Side-chain requirements of a minibinder against ribonuclease VapC

The target, ribonuclease VapC, has the sequence: MIGLDTNVLVRYIMQDEAKQAAKATKLIEGLTAQEPGFITLVSVVELVWVLSSSYDLAREQVVQALDVILRSKQLVVDQAEHVVRALRAYGAGSADFADCLIERTAVAAGCTKTMTFDVGASKTAGMTLIQ

The starting design, a helical minibinder of 79 residues, has the sequence: FNIRENSLLLRLLTVRLAYLGFSPEEIEEYKRRLKAILRDAYANADSPDIEERYQRAMRELNEEADRIHEERQRERAQQ

Predicted complex (target, then binder):
Amino acid sequence: MIGLDTNVLVRYIMQDEAKQAAKATKLIEGLTAQEPGFITLVSVVELVWVLSSSYDLAREQVVQALDVILRSKQLVVDQAEHVVRALRAYGAGSADFADCLIERTAVAAGCTKTMTFDVGASKTAGMTLIQ
Amino acid sequence: FNIRENSLLLRLLTVRLAYLGFSPEEIEEYKRRLKAILRDAYANADSPDIEERYQRAMRELNEEADRIHEERQRERAQQ
């Protein structure tokens, strides 16, 4: 199992740097369920940010790209069950993906609530607004 | 050279071409072209020139899409 950096994923998804895209493609297409690529939680957050902020993809488009990755047998996403839930909340609302994932990972660690100043996060990401 | 005929790239192409402003009909044409490229690479995996042929075909496809996008951006800037 090998780790995949965010830039490798971006080159593969966006195919926007011909030489690096070809190398990323060769690497990823050579992975299998027996010898998969691993995507850390930090890289998932960075990937969503890069796609939304640097490439201006709409929430639906970001969700679609991440869904392809999450359904792939050759790619293992760290804490995939929490990433899926965070991605659904991200696609359905106005909260940032990082906020959605913060909430999901806090629950997994045993937190009873996650505090926020963001009204949107309190309504769509499951956080509790500081009054 | 080991390219899957059912590559993830087929699913991801919709995302990228929608970003570049392509219509659903245009996206389907590019998906057909990509499928042909992947099929050639899969069927000829043992050929000594397949990696170079694959890379050239992919470069041509992506550069054409980028050129069309850039041209459309210039046309919108002039309106």
């Amino acid at each position: 199992m090998i780790g995949l950096d965010t830039n490798v994923l971006v080159r593969y998804i966006m195919q926007d740097e011909a030489k690096q895209a070809a190398k990323a493609t060769k690497l990823i297409e050579g992975l299998t369920a027996q010898e998969p690529g691993f995507i850390t939680l930090v890289s998932v957050v960075e990937l969503v940010w890069v796609l939304s902020s640097s490439y201006d993809l709409a929430r639906e488009q970001v969700v679609q790209a991440l869904d392809v990755i999450l359904r792939s047998k050759q790619l293992v996403v760290d804490q995939a069950e929490h990433v899926v839930r965070a991605l659904r909340a991200y696609g359905a609302g106005s909260a940032d993906f990082a906020d959605c994932l913060i909430e999901r990972t806090a629950v997994a660690a045993g937190c009873t609530k996650t505090m926020t100043f963001d009204v949107g996060a309190s309504k769509t990401a499951g956080m509790t607004l500081i009054q | 050279f080991n390219i899957r005929e059912n590559s993830l790239l087929l699913r991801l192409l919709t995302v990228r071409l929608a970003y570049l402003g392509f219509s659903p009909e245009e996206i389907e044409e590019y998906k057909r072209r990509l499928k042909a490229i992947l099929r050639d690479a899969y069927a000829n995996a043992d050929s000594p020139d397949i990696e170079e042929r694959y890379q050239r075909a992919m470069r041509e496809l992506n550069e054409e899409a980028d050129r069309i996008h850039e041209e459309r951006q210039r046309e919108r800037a002039q309106q």

The site is largely helical. The binder's second helix lies across a mostly nonpolar patch formed by target Y12, I13, M14, L57, A65 and V68, with Q15, Q61, Q64, S72 and Q74 at its margins. The binder's N-terminal segment and fourth helix reach an adjoining area around target A22, K26, E29 and L31. All structures and binding outcomes described here are computed predictions, with no measured affinity behind them. Each candidate is made from the current lead, initially the starting design, and is compared with it.

The first candidate changes L to F at position 12 and A to E at position 18, both in the second helix. L12 rests against target Y12, I13, A65 and V68, while A18 only grazes target Q61. The pair is expected to give a stronger binder and becomes the current lead. F12 keeps the leucine's partners and also reaches target I69, E18 brushes target Q61 and Q64, and binder F1 loses touch with target K26. The ring probably fills the nonpolar patch more fully, although this comparison cannot separate the two mutations.

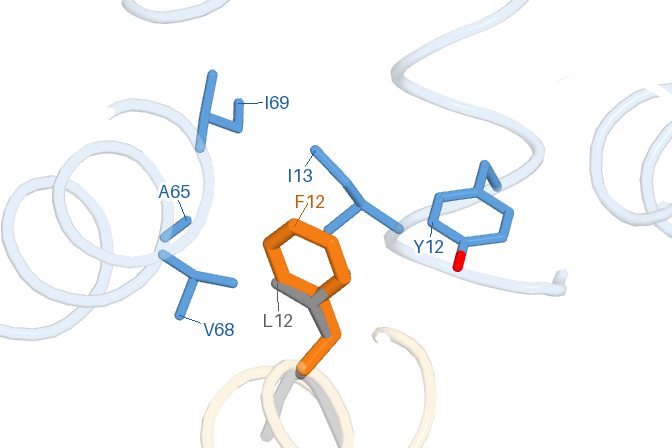
L to F at position 12 beside target Y12, I13, A65, V68 and I69, with the old side chain gray, the new one orange and target residues blue. In every panel, a dashed line is a polar contact in that particular model; only those that persist from model to model count as bonds in the text.

The next candidate combines E to D at position 18 with Y to E at position 19. E18 lightly touches target Q61 and Q64, and Y19 lies against target M14, Y55 and L57. A large loss is predicted, and the binder cannot be placed reliably on the target. Putting a carboxylate where an aromatic ring covers nonpolar side chains is the likelier cause, though aspartate also suits a helix less well than glutamate.

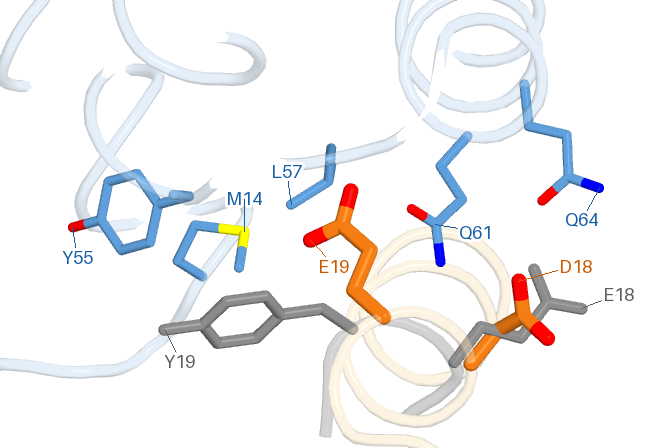
Y to E at position 19 and E to D at position 18, laid onto the lead's pose, with target M14, Y55, L57, Q61 and Q64.

Another candidate changes L to Y at position 8, V to Y at position 15 and R to T at position 16. In the lead, L8 meets target Y12, S72 and Q74, V15 meets target Q64 and A65, and R16 leans on target M14. The combination is computed to be highly unfavorable and yields no dependable complex. The bulky tyrosines may crowd the interface, and threonine lacks arginine's reach, but the blame cannot be apportioned.

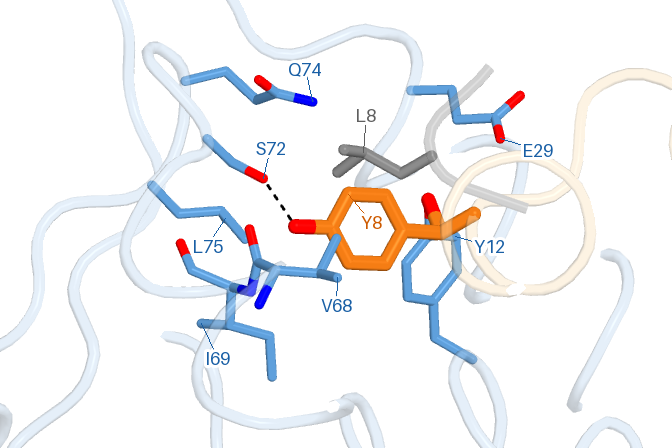
L to Y at position 8, with target Y12, E29, V68, I69, S72, Q74 and L75.

R to N at position 16 is then paired with E to D at position 18. The arginine contacts target M14, and the glutamate skims target Q61 and Q64. This candidate is expected to be a much weaker binder, with its position on the target uncertain. Both replacements are shorter and less inclined to form a helix, so the loss could reflect reduced reach, a less stable helix or both.

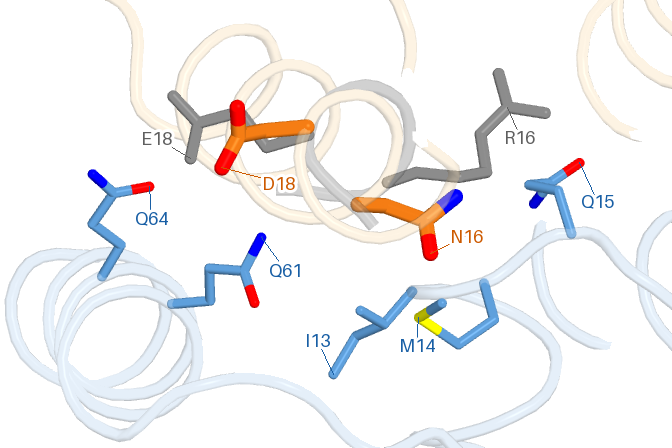
R to N at position 16 and E to D at position 18, laid onto the lead's pose, with target I13, M14, Q15, Q61 and Q64.

The following candidate carries F to H at position 12 and R to F at position 16. F12 sits among target Y12, I13, A65, V68 and I69, and R16 lies along target M14. The predicted loss is large, and no trustworthy pose emerges. Histidine retains a ring but brings polar nitrogens into a nonpolar patch, while phenylalanine at position 16 gives up arginine's flexibility and hydrogen-bond donors. Either could be responsible.

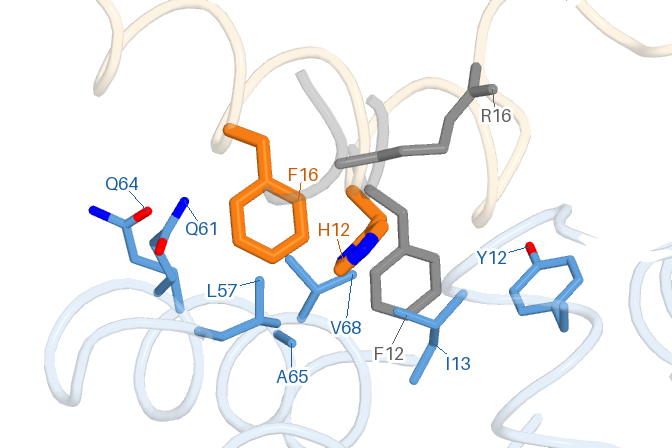
F to H at position 12 and R to F at position 16, with target Y12, I13, L57, Q61, Q64, A65 and V68.

A single mutation, V to P at position 15, replaces the residue that touches target Q64 and A65. It is computed to be strongly unfavorable, leaving the binding mode unresolved. Proline has no amide hydrogen to donate within a helix, and here it probably distorts the segment that presents binder F12, R16 and Y19.

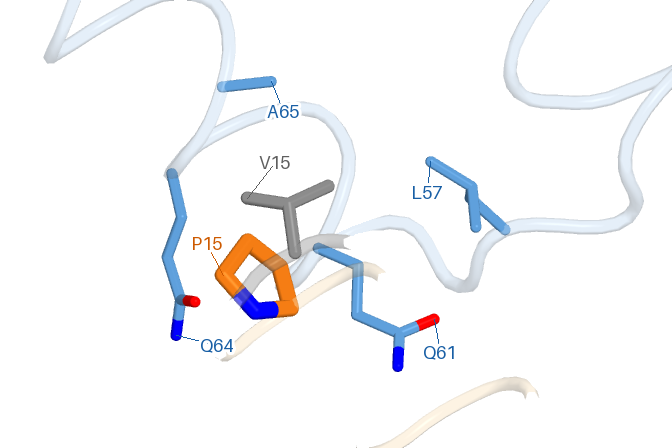
V to P at position 15, with target L57, Q61, Q64 and A65.

The next candidate changes E to L at position 5, V to I at position 15 and M to L at position 58. E5, in the first helix, has no lasting contact with the target, V15 touches target Q64 and A65, and M58, in the fourth helix, grazes target Q15. The result is a predicted gain, and all three mutations pass into the current lead. I15 extends to target L57, L58 lightly touches target Q15 and T25, and L5 remains uninvolved. Elsewhere, binder E18 and Y54 gain hydrogen bonds to target Q61 and E29, respectively, and binder E51 settles against target K26, while F12 loses target I69. Isoleucine's extra carbon offers a plausible explanation, but its contribution is not isolated.

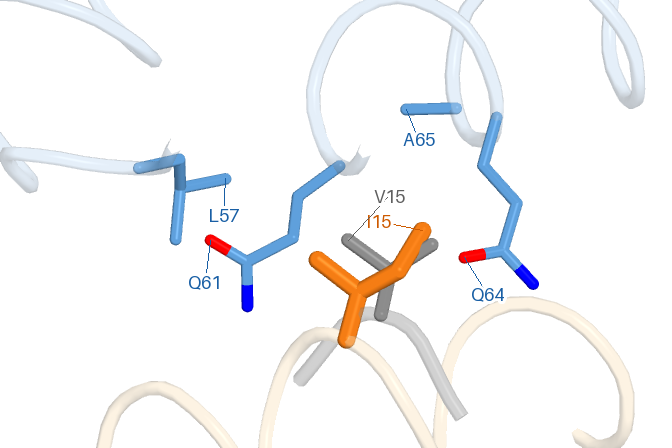
V to I at position 15, with target L57, Q61, Q64 and A65.

F to L at position 12 restores the starting residue where the ring now contacts target Y12, I13, A65 and V68. The candidate is expected to be a weaker binder. Leucine touches the same residues, so the contacts alone do not explain the difference; the larger ring presumably covers them more completely. Because this mutation stands alone, it supports a role for F12 in the earlier predicted gain.

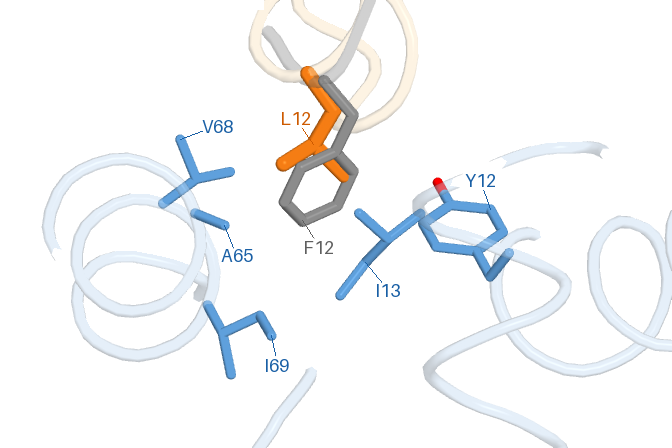
F to L at position 12, with target Y12, I13, A65, V68 and I69.

A further candidate changes L to M at position 8, R to E at position 11 and R to L at position 16. L8 contacts target Y12, S72 and Q74, and R11 lies over target V68. R16 rests on target M14 and Q15 and hydrogen-bonds to their backbone. Predicted binding falls sharply, and the complex is poorly defined. Leucine cannot make those hydrogen bonds, and the charge reversal at position 11 or the more flexible methionine may add to the cost.

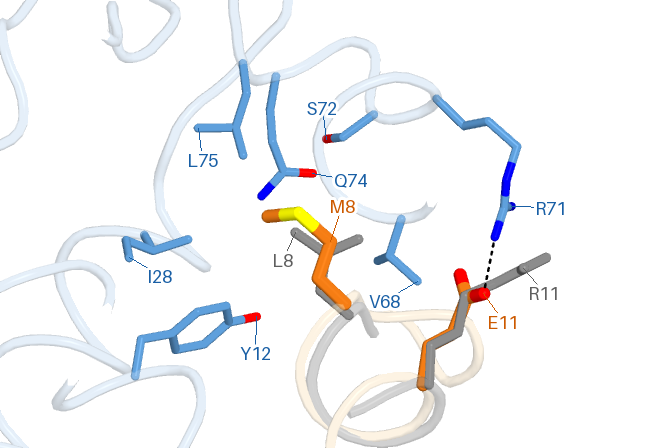
L to M at position 8 and R to E at position 11, with target Y12, I28, V68, R71, S72, Q74 and L75.

L to E at position 8 is next combined with I to S at position 15. L8 adjoins target Y12, S72 and Q74, and I15 adjoins target L57, Q64 and A65. Together they are computed to be very unfavorable, with no credible placement of the binder. Exchanging these nonpolar side chains for a charged one and a small polar one probably weakens the hydrophobic face on both sides of binder F12.

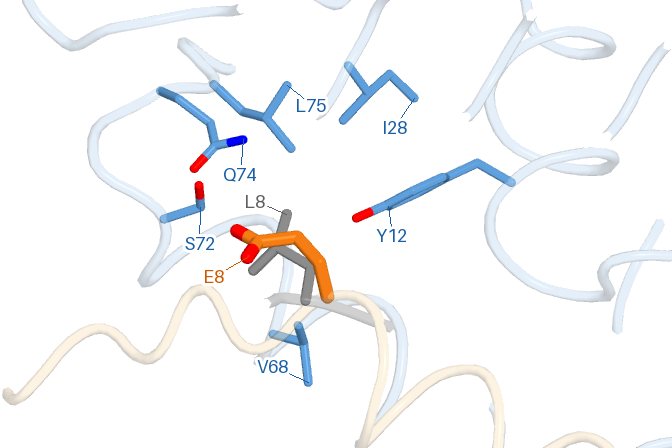
L to E at position 8, laid onto the lead's pose, with target Y12, I28, V68, S72, Q74 and L75.

Another candidate has E to M at position 18 and Y to R at position 54. E18 hydrogen-bonds to target Q61, while Y54, in the fourth helix, both rests against and hydrogen-bonds to target E29. A much weaker binder is expected, and its pose is unreliable. Methionine cannot reproduce the bond to Q61. Arginine could in principle pair with E29, but it may be a poor substitute for tyrosine's rigid ring.

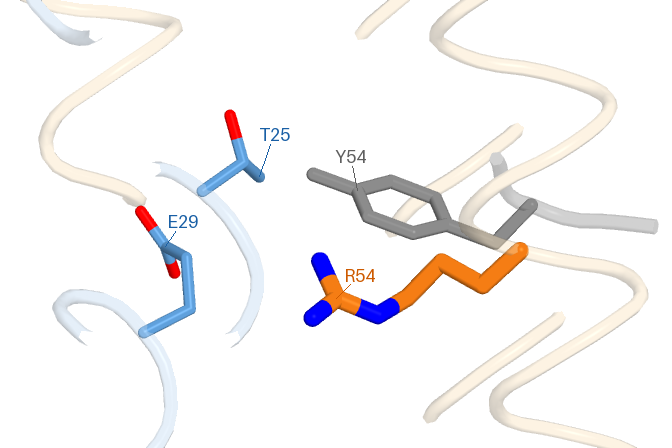
Y to R at position 54, with target T25 and E29.

Q to E at position 55 alters a fourth-helix residue that touches target A22 and hydrogen-bonds to its backbone. The mutation brings a large predicted loss. E55 still touches A22, but the hydrogen bond disappears. Binder R16 also loses its packing against target Q15 and binder E18 its bond to target Q61, while binder Y54 gains contact with target T25. Glutamine's amide can donate a hydrogen bond to a backbone carbonyl and the similarly shaped carboxylate cannot, which probably explains the sensitivity.

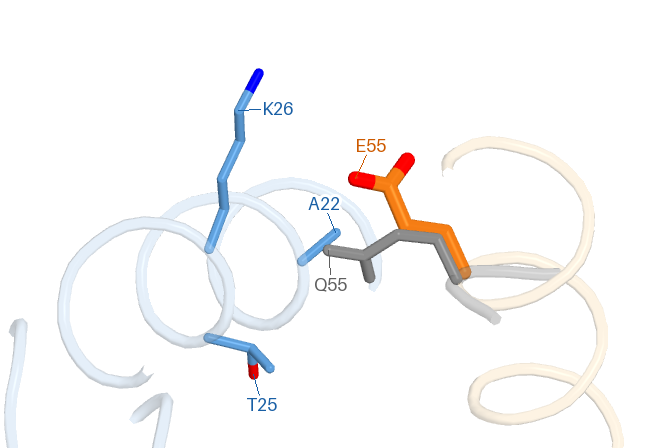
Q to E at position 55, with target A22, T25 and K26.

The next candidate introduces L to P at position 8, F to M at position 12 and Y to W at position 54. L8 meets target Y12, S72 and Q74, F12 meets target Y12, I13, A65 and V68, and Y54 is bonded to target E29. The set is computed to be markedly unfavorable. P8 no longer reaches S72, M12 trades Y12 for I69, and W54 leaves E29 for target T25. The hydrogen bonds from binder R4 to target Q74 and from binder Q55 to target A22 also vanish. The loss may therefore be spread across both parts of the site.

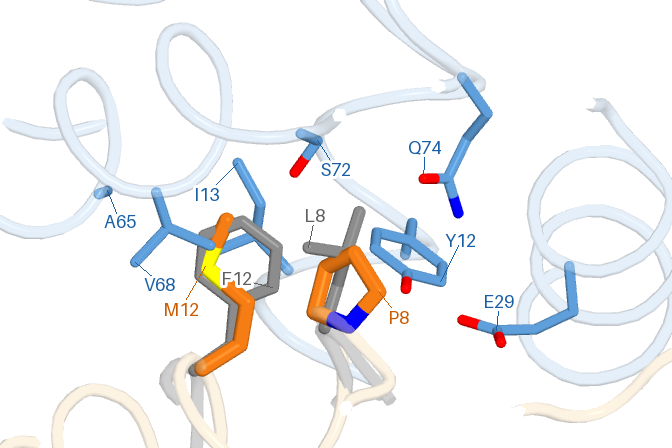
F to M at position 12 and L to P at position 8, with target Y12, I13, E29, A65, V68, S72 and Q74.

S to K at position 7 is then tested with L to I at position 8 and F to L at position 12. S7, in the loop before the second helix, hydrogen-bonds to target E29. L8 touches target Y12, S72 and Q74, and F12 covers target Y12, I13, A65 and V68. The predicted loss is severe, with no convincing pose. Leucine at position 12 costs less by itself, which suggests that the long lysine, the beta-branched isoleucine or both add to the penalty.

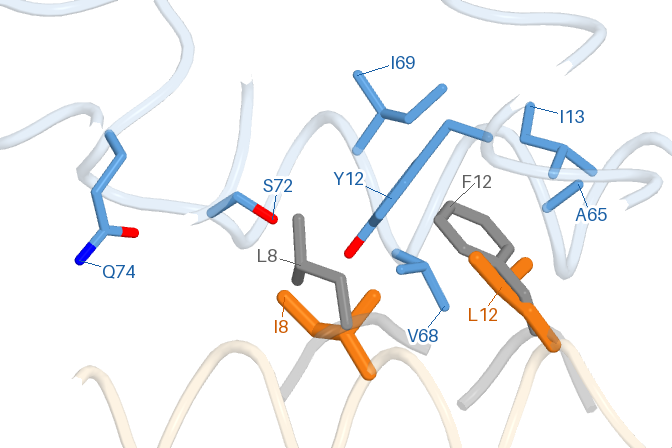
F to L at position 12 and L to I at position 8, with target Y12, I13, A65, V68, I69, S72 and Q74.

E to Q at position 51 neutralizes a fourth-helix residue that lies against target K26 and forms a salt bridge with it. Predicted binding is essentially unchanged, and the current lead is retained. Q51 stays against K26 without the salt bridge, and binder R4 loses its bond to target Q74. The ion pair seems to contribute little, perhaps because water competes for both charges.

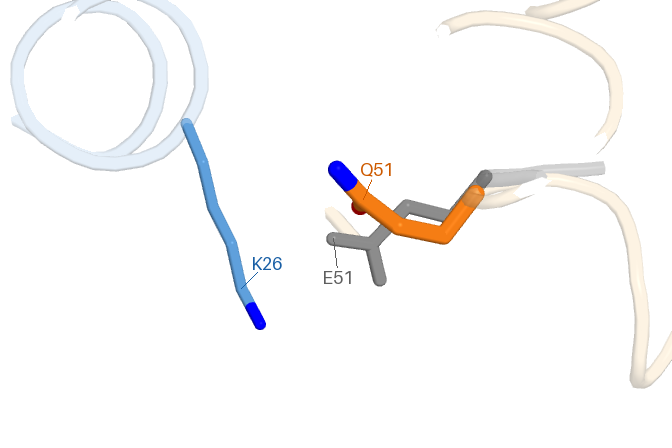
E to Q at position 51, with target K26.

R to L at position 4 replaces a first-helix residue that hydrogen-bonds to target Q74 and to the backbone of target L31. This candidate is expected to be a stronger binder and becomes the current lead. L4 makes no persistent contact with the target. Instead, binder N6 moves against target E29, hydrogen-bonds to the backbone of L31 and uses its own backbone to bond to Q74. The benefit appears indirect: removing the long arginine may let N6 take over its partners in a better arrangement.

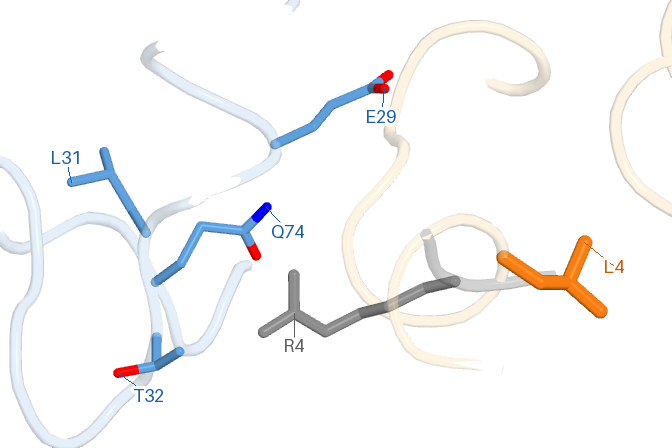
R to L at position 4, with target E29, L31, T32 and Q74.

L to R at position 4 is next paired with G to P at position 21, in the loop after the second helix. Neither original residue has a stable contact with the target. A large loss is predicted, and the binder has no well-defined position. Arginine at position 4 permits a defined complex in earlier leads, so suspicion falls on proline, which may be unable to adopt the turn that glycine allows. The two effects are not separated, however.

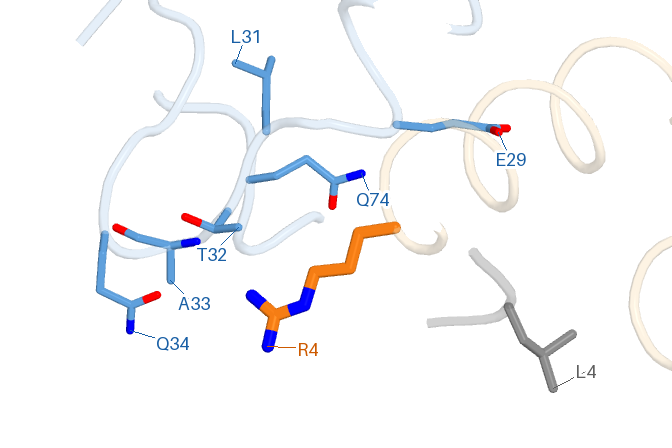
L to R at position 4, laid onto the lead's pose, with target E29, L31, T32, A33, Q34 and Q74.

The best design overall is the lead obtained with R to L at position 4, and its sequence is: FNILLNSLLLRFLTIRLEYLGFSPEEIEEYKRRLKAILRDAYANADSPDIEERYQRALRELNEEADRIHEERQRERAQQ

It differs from the start in having L4, L5, F12, I15, E18 and L58. Its interface is modelled with confidence, and it is expected to be a much stronger binder than the starting design.

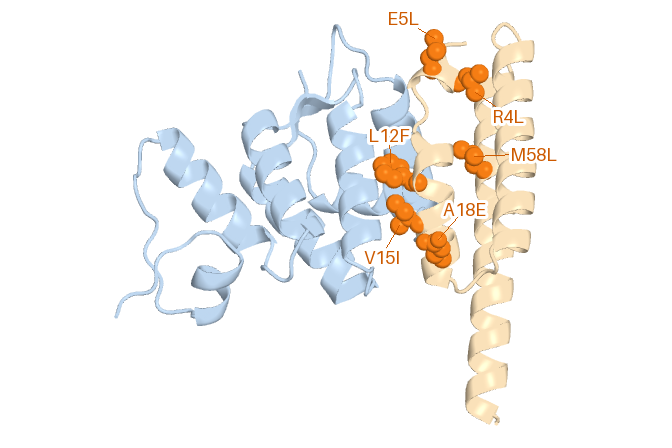
The final complex, with the target pale blue, the binder pale orange and the side chains that differ from the start as orange spheres.

Against this target, the predictions favor an unbroken helix with a nonpolar face. Binder position 12 lies at its center, where phenylalanine is preferred to leucine over target Y12, I13, A65 and V68. Around it, binder L8 and L9 meet target Y12, R11 covers target V68, I15 reaches target L57 and A65, and Y19 lies against target M14, Y55 and L57. The case for these flanking residues is less direct, since they are mostly changed in combination and L9 is never varied.

At the margins, the predictions favor well-placed hydrogen bonds, most clearly from a neutral amide at binder position 55 to the backbone of target A22. The best design also bonds binder R16 to the backbone of target M14, E18 to target Q61, N62 to target Q15, S7 and Y54 to target E29, and N6 to target E29, L31 and Q74. Leucine is preferred to arginine at position 4, and the charge at position 51 appears dispensable. The mutations most clearly to be avoided are proline at position 15 and glutamate at position 55. Evidence from combined mutations also argues against charged or small polar residues on the nonpolar face, replacement of R16 or Y54, and proline in the loop at position 21.